# A nanobody against a heavy-metal-associated domain

The surface we are looking at is built mostly from beta strands: one at the N terminus, others from the middle of the chain, and a short loop between them. It belongs to our target, a heavy-metal-associated domain-containing protein from Myroides, and the binder covering it is a 115-residue nanobody.

Here is the target: MSHDILKVSGNCEMCKSRIEKAAKSIKGVYSANWDVKAKVIHLDFDSKTTSKSNISKAIAKVGHDTELDKASKAAYDNLPSCCLYDR

And here is the starting nanobody: QVQLQESGGGLVQPGGSLRLSCAASGSSFIFYFMGWYRQPPGKQREWVATISLDGNAIYADSVKGRFAISRDNAKNTVYLQMNDLKPEDTAVYYCNARRGGLSSWGQGTQVTVSS

Predicted structure:
Amino acid sequence: MSHDILKVSGNCEMCKSRIEKAAKSIKGVYSANWDVKAKVIHLDFDSKTTSKSNISKAIAKVGHDTELDKASKAAYDNLPSCCLYDR
Amino acid sequence: QVQLQESGGGLVQPGGSLRLSCAASGSSFIFYFMGWYRQPPGKQREWVATISLDGNAIYADSVKGRFAISRDNAKNTVYLQMNDLKPEDTAVYYCNARRGGLSSWGQGTQVTVSS
Repeated sequence: MSHDILKVSGNCEMCKSRIEKAAKSIKGVYSANWDVKAKVIHLDFDSKTTSKSNISKAIAKVGHDTELDKASKAAYDNLPSCCLYDR
Repeated sequence: QVQLQESGGGLVQPGGSLRLSCAASGSSFIFYFMGWYRQPPGKQREWVATISLDGNAIYADSVKGRFAISRDNAKNTVYLQMNDLKPEDTAVYYCNARRGGLSSWGQGTQVTVSS
């Protein structure tokens, strides 16, 4: 089991739910907890099944920039207004 | 329920160095993401650095390249090596242990950077 950390943009608890759901949707992720203040996600995952890079892409796909991947304009624009972080 | 005790704070001149320590007790240290936060005078607590169980570290942009977080699992201790200190680094520094969505905090140690 691997334990890693990734910077993820977002504003609020609604962002937290979306970010964590996206991360957990990836096969091999056991735990994902996004810290609203630090804007980092704590990841526990099976490195033989997935990677921090794959998890990062999944998070970006739902509208949240990471230090590794930027969300498309379309995905970002589809976020609720309270979730439109400065980018 | 992990208990945390910070130490190593003090007064230092700009450009100087300090090493903060945070000793953990009451629970096994190896299961926690460990971090440092700081609260500058009159400001809200802000994140500084985090280190995973596996030793992967990540830093706030304001301290990247100057600060290094490390952990010694045998001693149940996390460290923050602070180099090239600036007046804006003046703050109370807090140790944080996180497991799942739950956090434990230390009491804080004062770092003052002044000539």

Numbering is sequential along each chain and follows no antibody scheme. All structures and effects on binding come from a computer model's assessment of the interface, not from measurement.

At the outset, the nanobody's CDR2 lies along target residues H3 to K7, while CDR1 reaches H3, I5 and H42. The framework meets the target's K7, D35, A38 and V40, and CDR3 meets D35 and H42. Every mutation is in the nanobody, and each candidate is built on the running best and compared with it.

## 1. N56F

We begin with N56F in CDR2, and predicted binding is far weaker. The asparagine hydrogen-bonds to the backbone of target H3 and rests against D4. With phenylalanine, the model finds no reliable docking. A bulky, nonpolar ring may be a poor neighbour for this polar stretch.

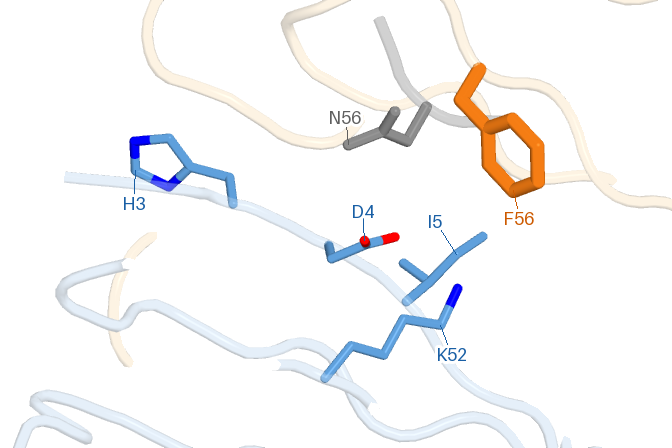
N56F near target H3, D4 and I5, with the old side chain gray, the new one orange and target residues blue. The close-ups each come from a single predicted structure, whose polar contacts are dashed; a bond that most other predictions lack is treated as absent in the text.

## 2. D54S

D54S, also in CDR2, scores far below the starting design. The aspartate touches target H3 and hydrogen-bonds to its backbone, whereas the serine variant cannot be placed with confidence. Serine is shorter and uncharged, and either difference could matter.

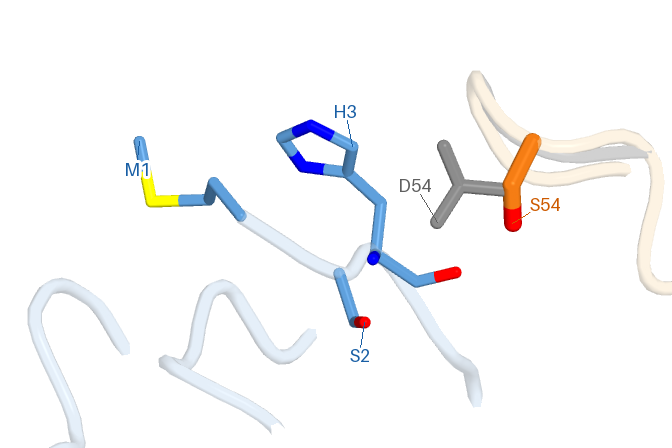
D54S overlaid on the earlier pose, beside target M1, S2 and H3.

## 3. S52G

With S52G, the modelled interface deteriorates sharply. This CDR2 serine also bonds to the target's H3 backbone, and it touches I5. Glycine removes the hydroxyl and adds flexibility, which may explain why no dependable complex emerges.

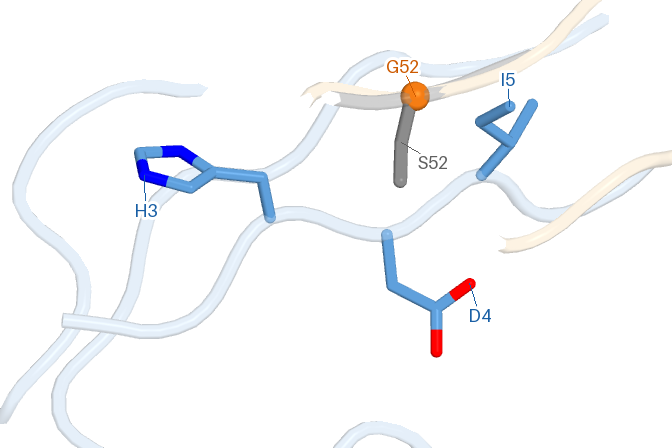
S52G overlaid on the earlier pose, beside target H3, D4 and I5.

## 4. I58L

Further along CDR2, I58L gives stronger predicted binding. Isoleucine contacts target I5 and K7; leucine keeps both and adds L6 and V40. Elsewhere, binder R98 settles against target D35, and S52 loses touch with I5. Leucine branches one carbon further from the backbone, which seems to suit this largely hydrophobic patch. We carry I58L forward.

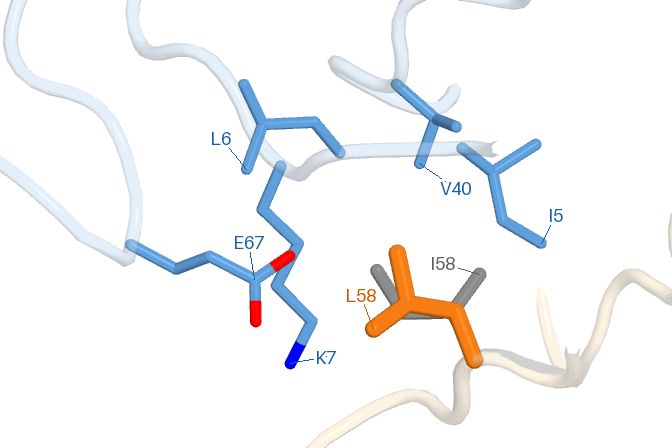
I58L among target I5, L6, K7 and V40.

## 5. D54S and L58V

Pair D54S with L58V, and the candidate scores far below the running best. No trustworthy arrangement replaces the aspartate's bond to target H3 or the leucine's contacts around I5. Valine has less reach, but D54S is already damaging alone, so we cannot judge valine separately.

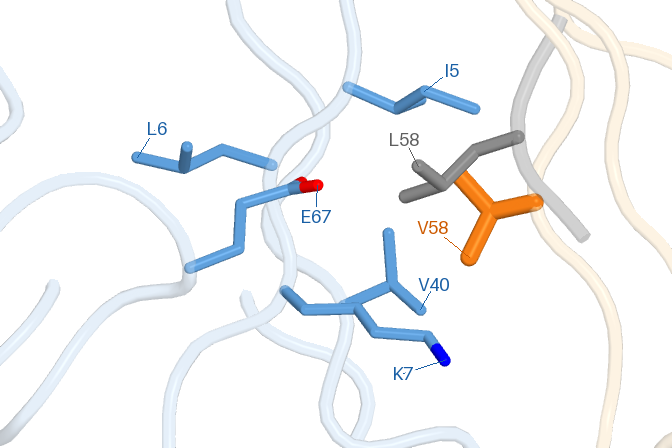
L58V with target I5, L6, K7 and V40.

## 6. L58D and G101Y

Predicted binding is much weaker with L58D and the CDR3 mutation G101Y, and the docking becomes uncertain. Aspartate would put a charge where leucine meets target I5 and V40, while tyrosine adds bulk where glycine only grazes target N33. Either could be responsible.

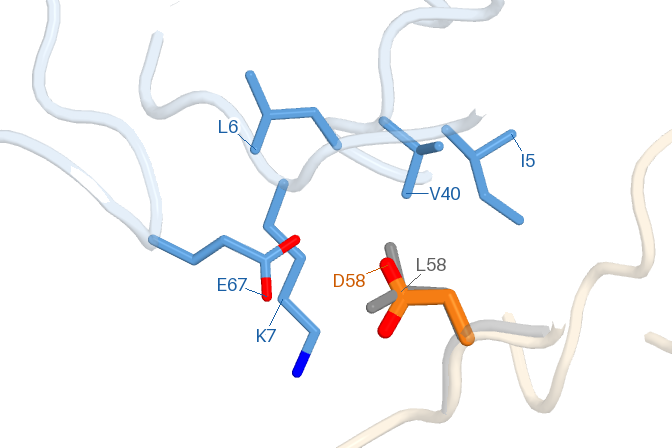
L58D overlaid on the earlier pose, near target I5, L6, K7 and V40.

## 7. G101S

G101S alone leaves the modelled interface about level. Like glycine, serine just brushes target N33, so a small polar group appears to fit without adding a useful contact. The running best keeps its glycine.

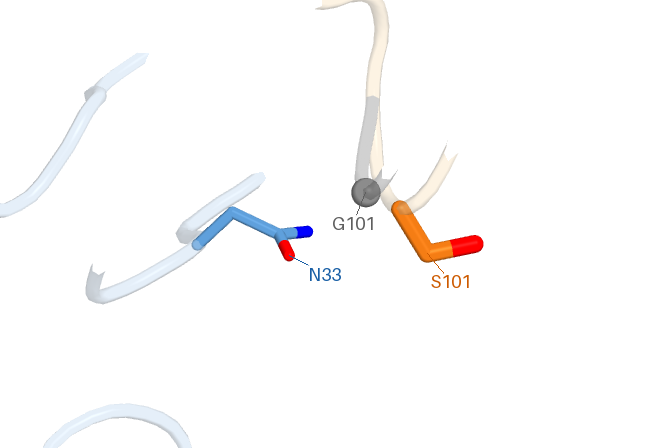
G101S beside target N33.

## 8. I51S and R98L

Next come I51S in CDR2 and R98L in CDR3, and the modelled interface deteriorates severely. Before the change, I51 hardly meets target I5, while R98 lies against H42 and forms a salt bridge with D35. Afterwards there is no credible complex to inspect. Serine might loosen support for CDR2, or leucine might fit poorly; this pair cannot tell us which.

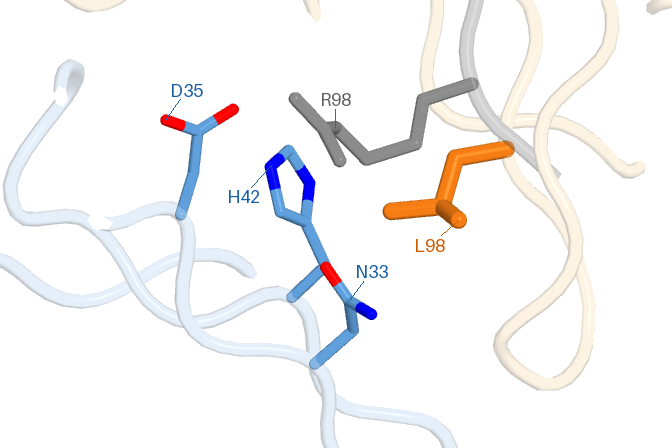
R98L near target N33, D35 and H42.

## 9. F33Y

The modelled interface improves with F33Y in CDR1. Phenylalanine contacts target H3, I5 and H42. Tyrosine gives up H3, keeps the other two, and hydrogen-bonds to D44 and the backbone of L43. Binder G100 loses a backbone bond to target N33, but the trade appears worthwhile: the ring still covers I5, and its hydroxyl finds polar partners. F33Y joins I58L in the running best.

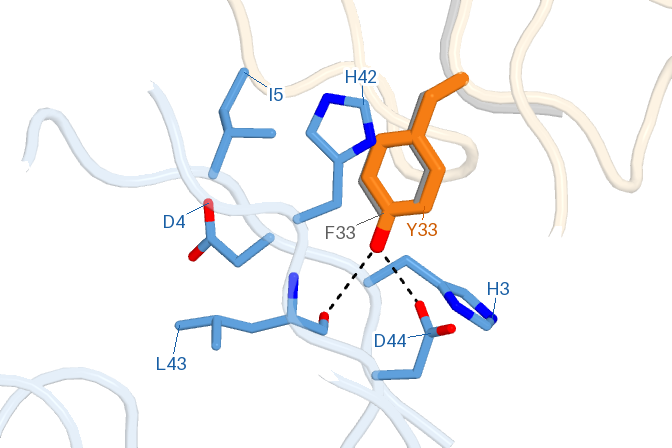
F33Y with target H3, I5, H42, L43 and D44.

## 10. R98F

R98F scores about even with the running best. The salt bridge to target D35 disappears, and the new ring lies against N33 and H42. Aromatic packing may make up for the lost charge pair, which looks dispensable. Arginine stays in place.

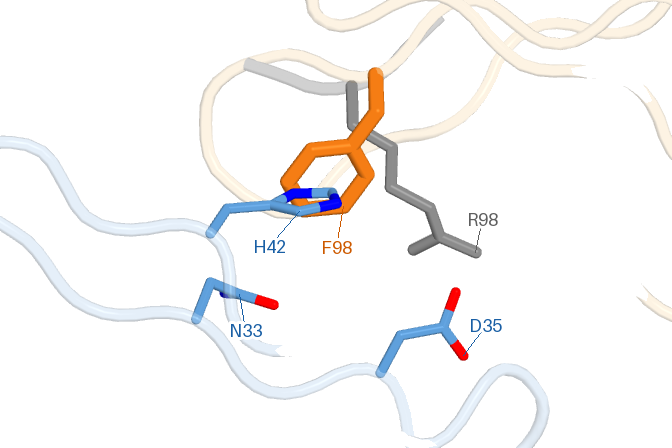
R98F beside target N33, D35 and H42.

## 11. F29I

Over in CDR1, F29I makes no appreciable difference to predicted binding. Neither side chain keeps a steady contact with the target, which fits that result, and we retain phenylalanine.

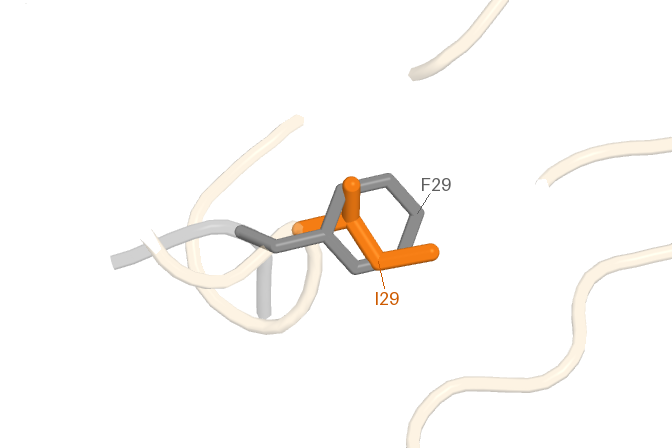
F29I, with no target residue close enough to draw.

## 12. T50M

Predicted binding is weaker with T50M in CDR2. Threonine touches only target I5, while methionine reaches V40 and H42 as well. Notice that more contact does not guarantee a better fit. The contacts alone do not explain the loss, though the longer chain may crowd the interface.

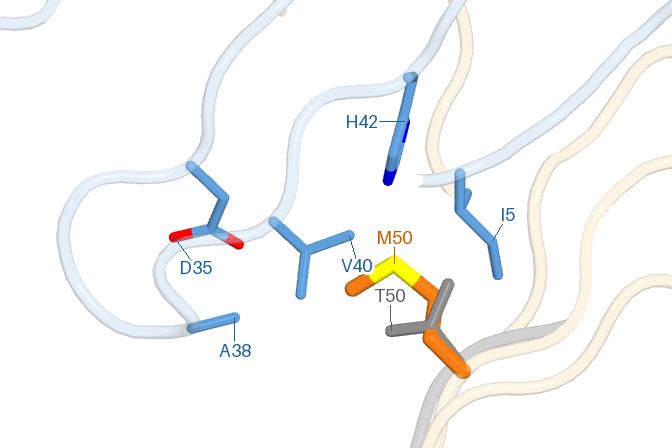
T50M near target I5, V40 and H42.

## 13. D54N and G101S

Together, D54N and G101S score below the running best. Asparagine preserves the contact and backbone bond with target H3, and serine still skims N33. Nearby, binder S52 regains I5, but N56 loses its bond to H3 and its contact with D4. Since G101S is neutral in candidate 7, suspicion falls on the missing charge at 54, although D54N is not tested alone.

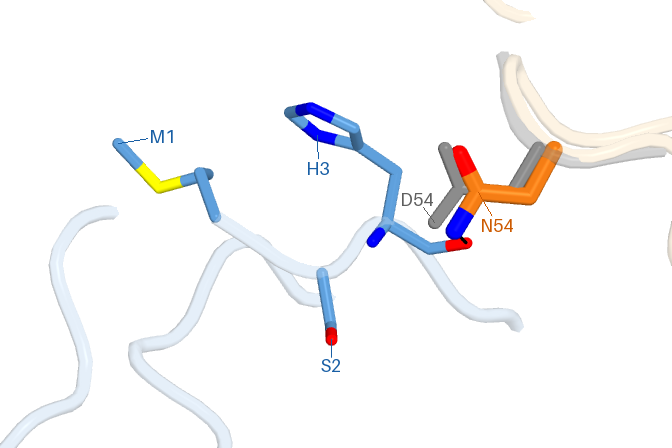
D54N beside target M1, S2 and H3.

## 14. L58Y

L58Y makes predicted binding far weaker. Leucine nestles among target I5, L6, K7 and V40, but with tyrosine the model cannot settle on a binding mode. The large, rigid ring is probably too much for that space.

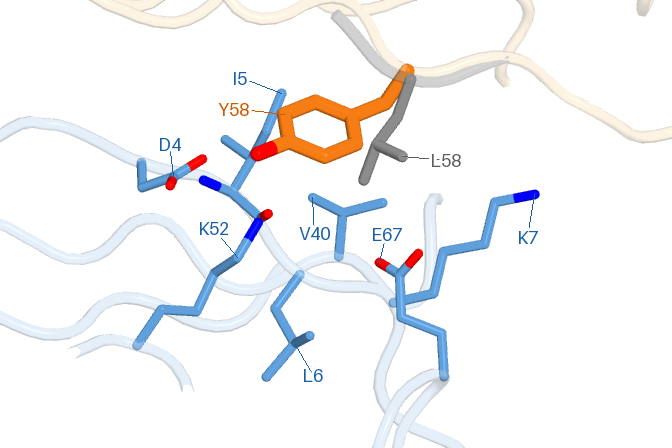
L58Y overlaid on the earlier pose, among target I5, L6, K7 and V40.

## 15. T50W and N56R

The combination of T50W and N56R scores far below the running best. There, T50 touches target I5, and N56 bonds to both D4 and the H3 backbone. The variant yields no convincing complex. Tryptophan would fit the crowding suggested by T50M, but arginine may contribute too.

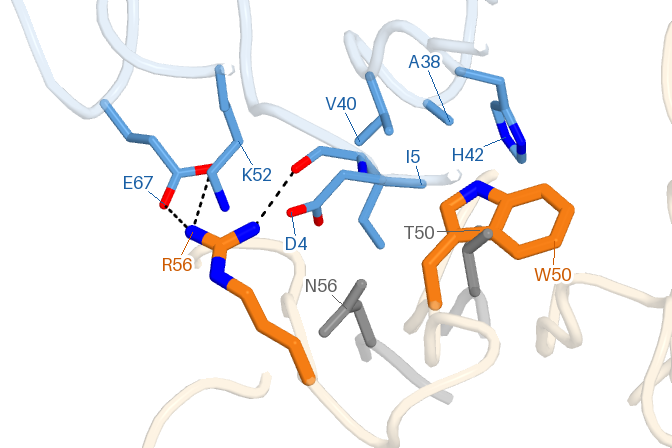
T50W and N56R near target D4, I5, V40 and H42.

## 16. R98F and G101S

When R98F and G101S arrive together, the modelled interface improves. Phenylalanine gives up the salt bridge but, like arginine, lies against target D35 and H42; serine remains at the fringe of N33. Each mutation is neutral in its earlier solo test, and the contacts do not clearly explain the gain. Perhaps serine shapes CDR3 so that the ring sits better. We carry both forward.

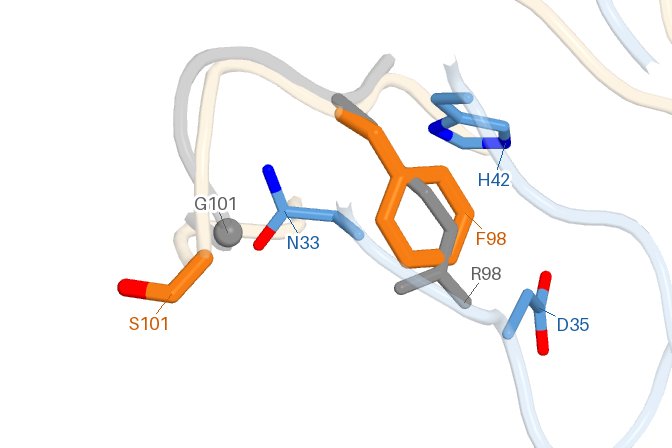
R98F and G101S with target N33, D35 and H42.

## 17. N56K

With N56K, predicted binding is essentially unchanged. Lysine loses the hydrogen bonds to target H3 and D4 but still touches D4, while binder Y33 gains contact with D44. So those bonds are not essential, and a flexible, charged chain may suit this acidic neighbour better than the ring in candidate 1. We keep asparagine.

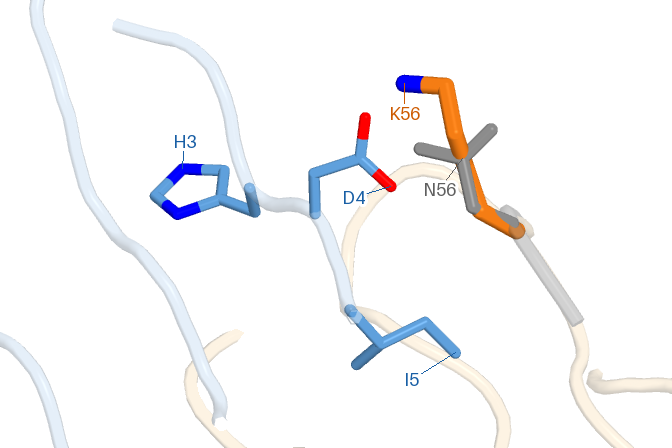
N56K beside target H3, D4 and I5.

## 18. L53N and D54G

The modelled interface deteriorates greatly under L53N and D54G. Both original CDR2 residues lie against target H3, with D54 also bonding to its backbone, and the variant has no well-defined placement. This is consistent with a need for aspartate at 54, but L53N may share the blame.

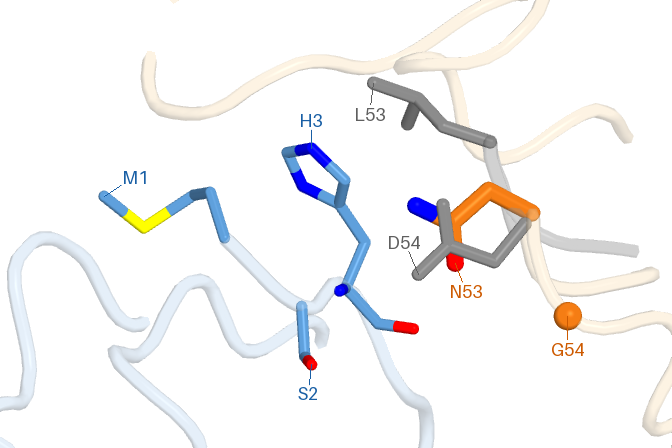
L53N and D54G near target M1, S2 and H3.

## 19. S101D

S101D in CDR3 scores about the same as the running best. Where serine only brushes target N33, aspartate forms a salt bridge with K16 but also approaches the negatively charged E20. Attraction and repulsion may cancel, and serine stays.

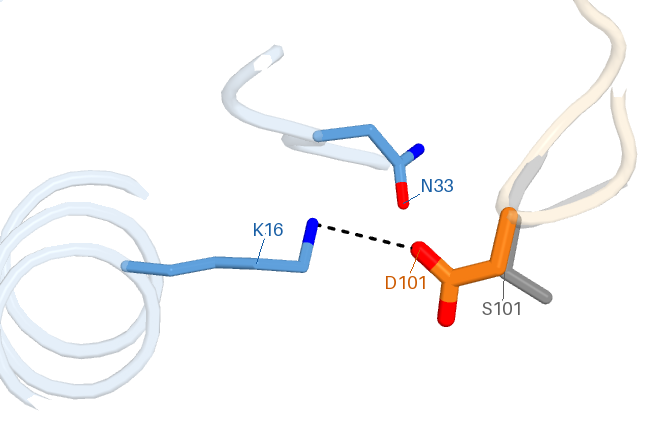
S101D with target K16 and N33.

## What this target wants

The best design overall is candidate 16, carrying F33Y, I58L, R98F and G101S. It scores far above the starting nanobody, and its interface is predicted with confidence.

Here is its sequence: QVQLQESGGGLVQPGGSLRLSCAASGSSFIFYYMGWYRQPPGKQREWVATISLDGNALYADSVKGRFAISRDNAKNTVYLQMNDLKPEDTAVYYCNAFRGSLSSWGQGTQVTVSS

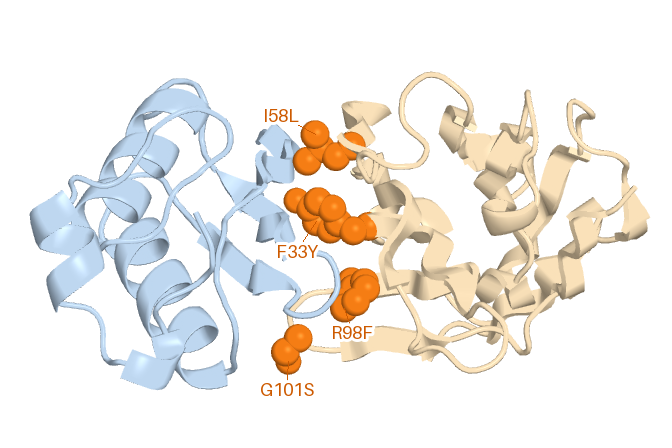
The final complex, with the target pale blue, the binder pale orange and side chains that differ from the start as orange spheres.

Along the target's first strand, the predictions favor keeping binder S52 and D54, which hydrogen-bond to the H3 backbone, with L53 alongside. Position 56 accepts asparagine or lysine next to target D4. Around target I5, they favor a compact threonine at 50 and a leucine at 58 that also reaches L6, K7 and V40.

On the neighbouring strands, they favor tyrosine at 33, covering target I5 and H42 while bonding to L43 and D44. Phenylalanine at 98, against target D35 and H42, is preferred when paired with serine at 101, where aspartate does about as well. Binder Y37 bonds to target D35, W47 covers K7, A38 and V40, and Y59 and D61 engage K7, though no candidate tests these four positions.

The predictions argue against the aromatic rings tried at 56 and 58, extra bulk at 50, glycine at 52, and replacing the aspartate at 54. Above all, they favor side chains that fit the available space, since an added contact or salt bridge does not by itself make predicted binding stronger.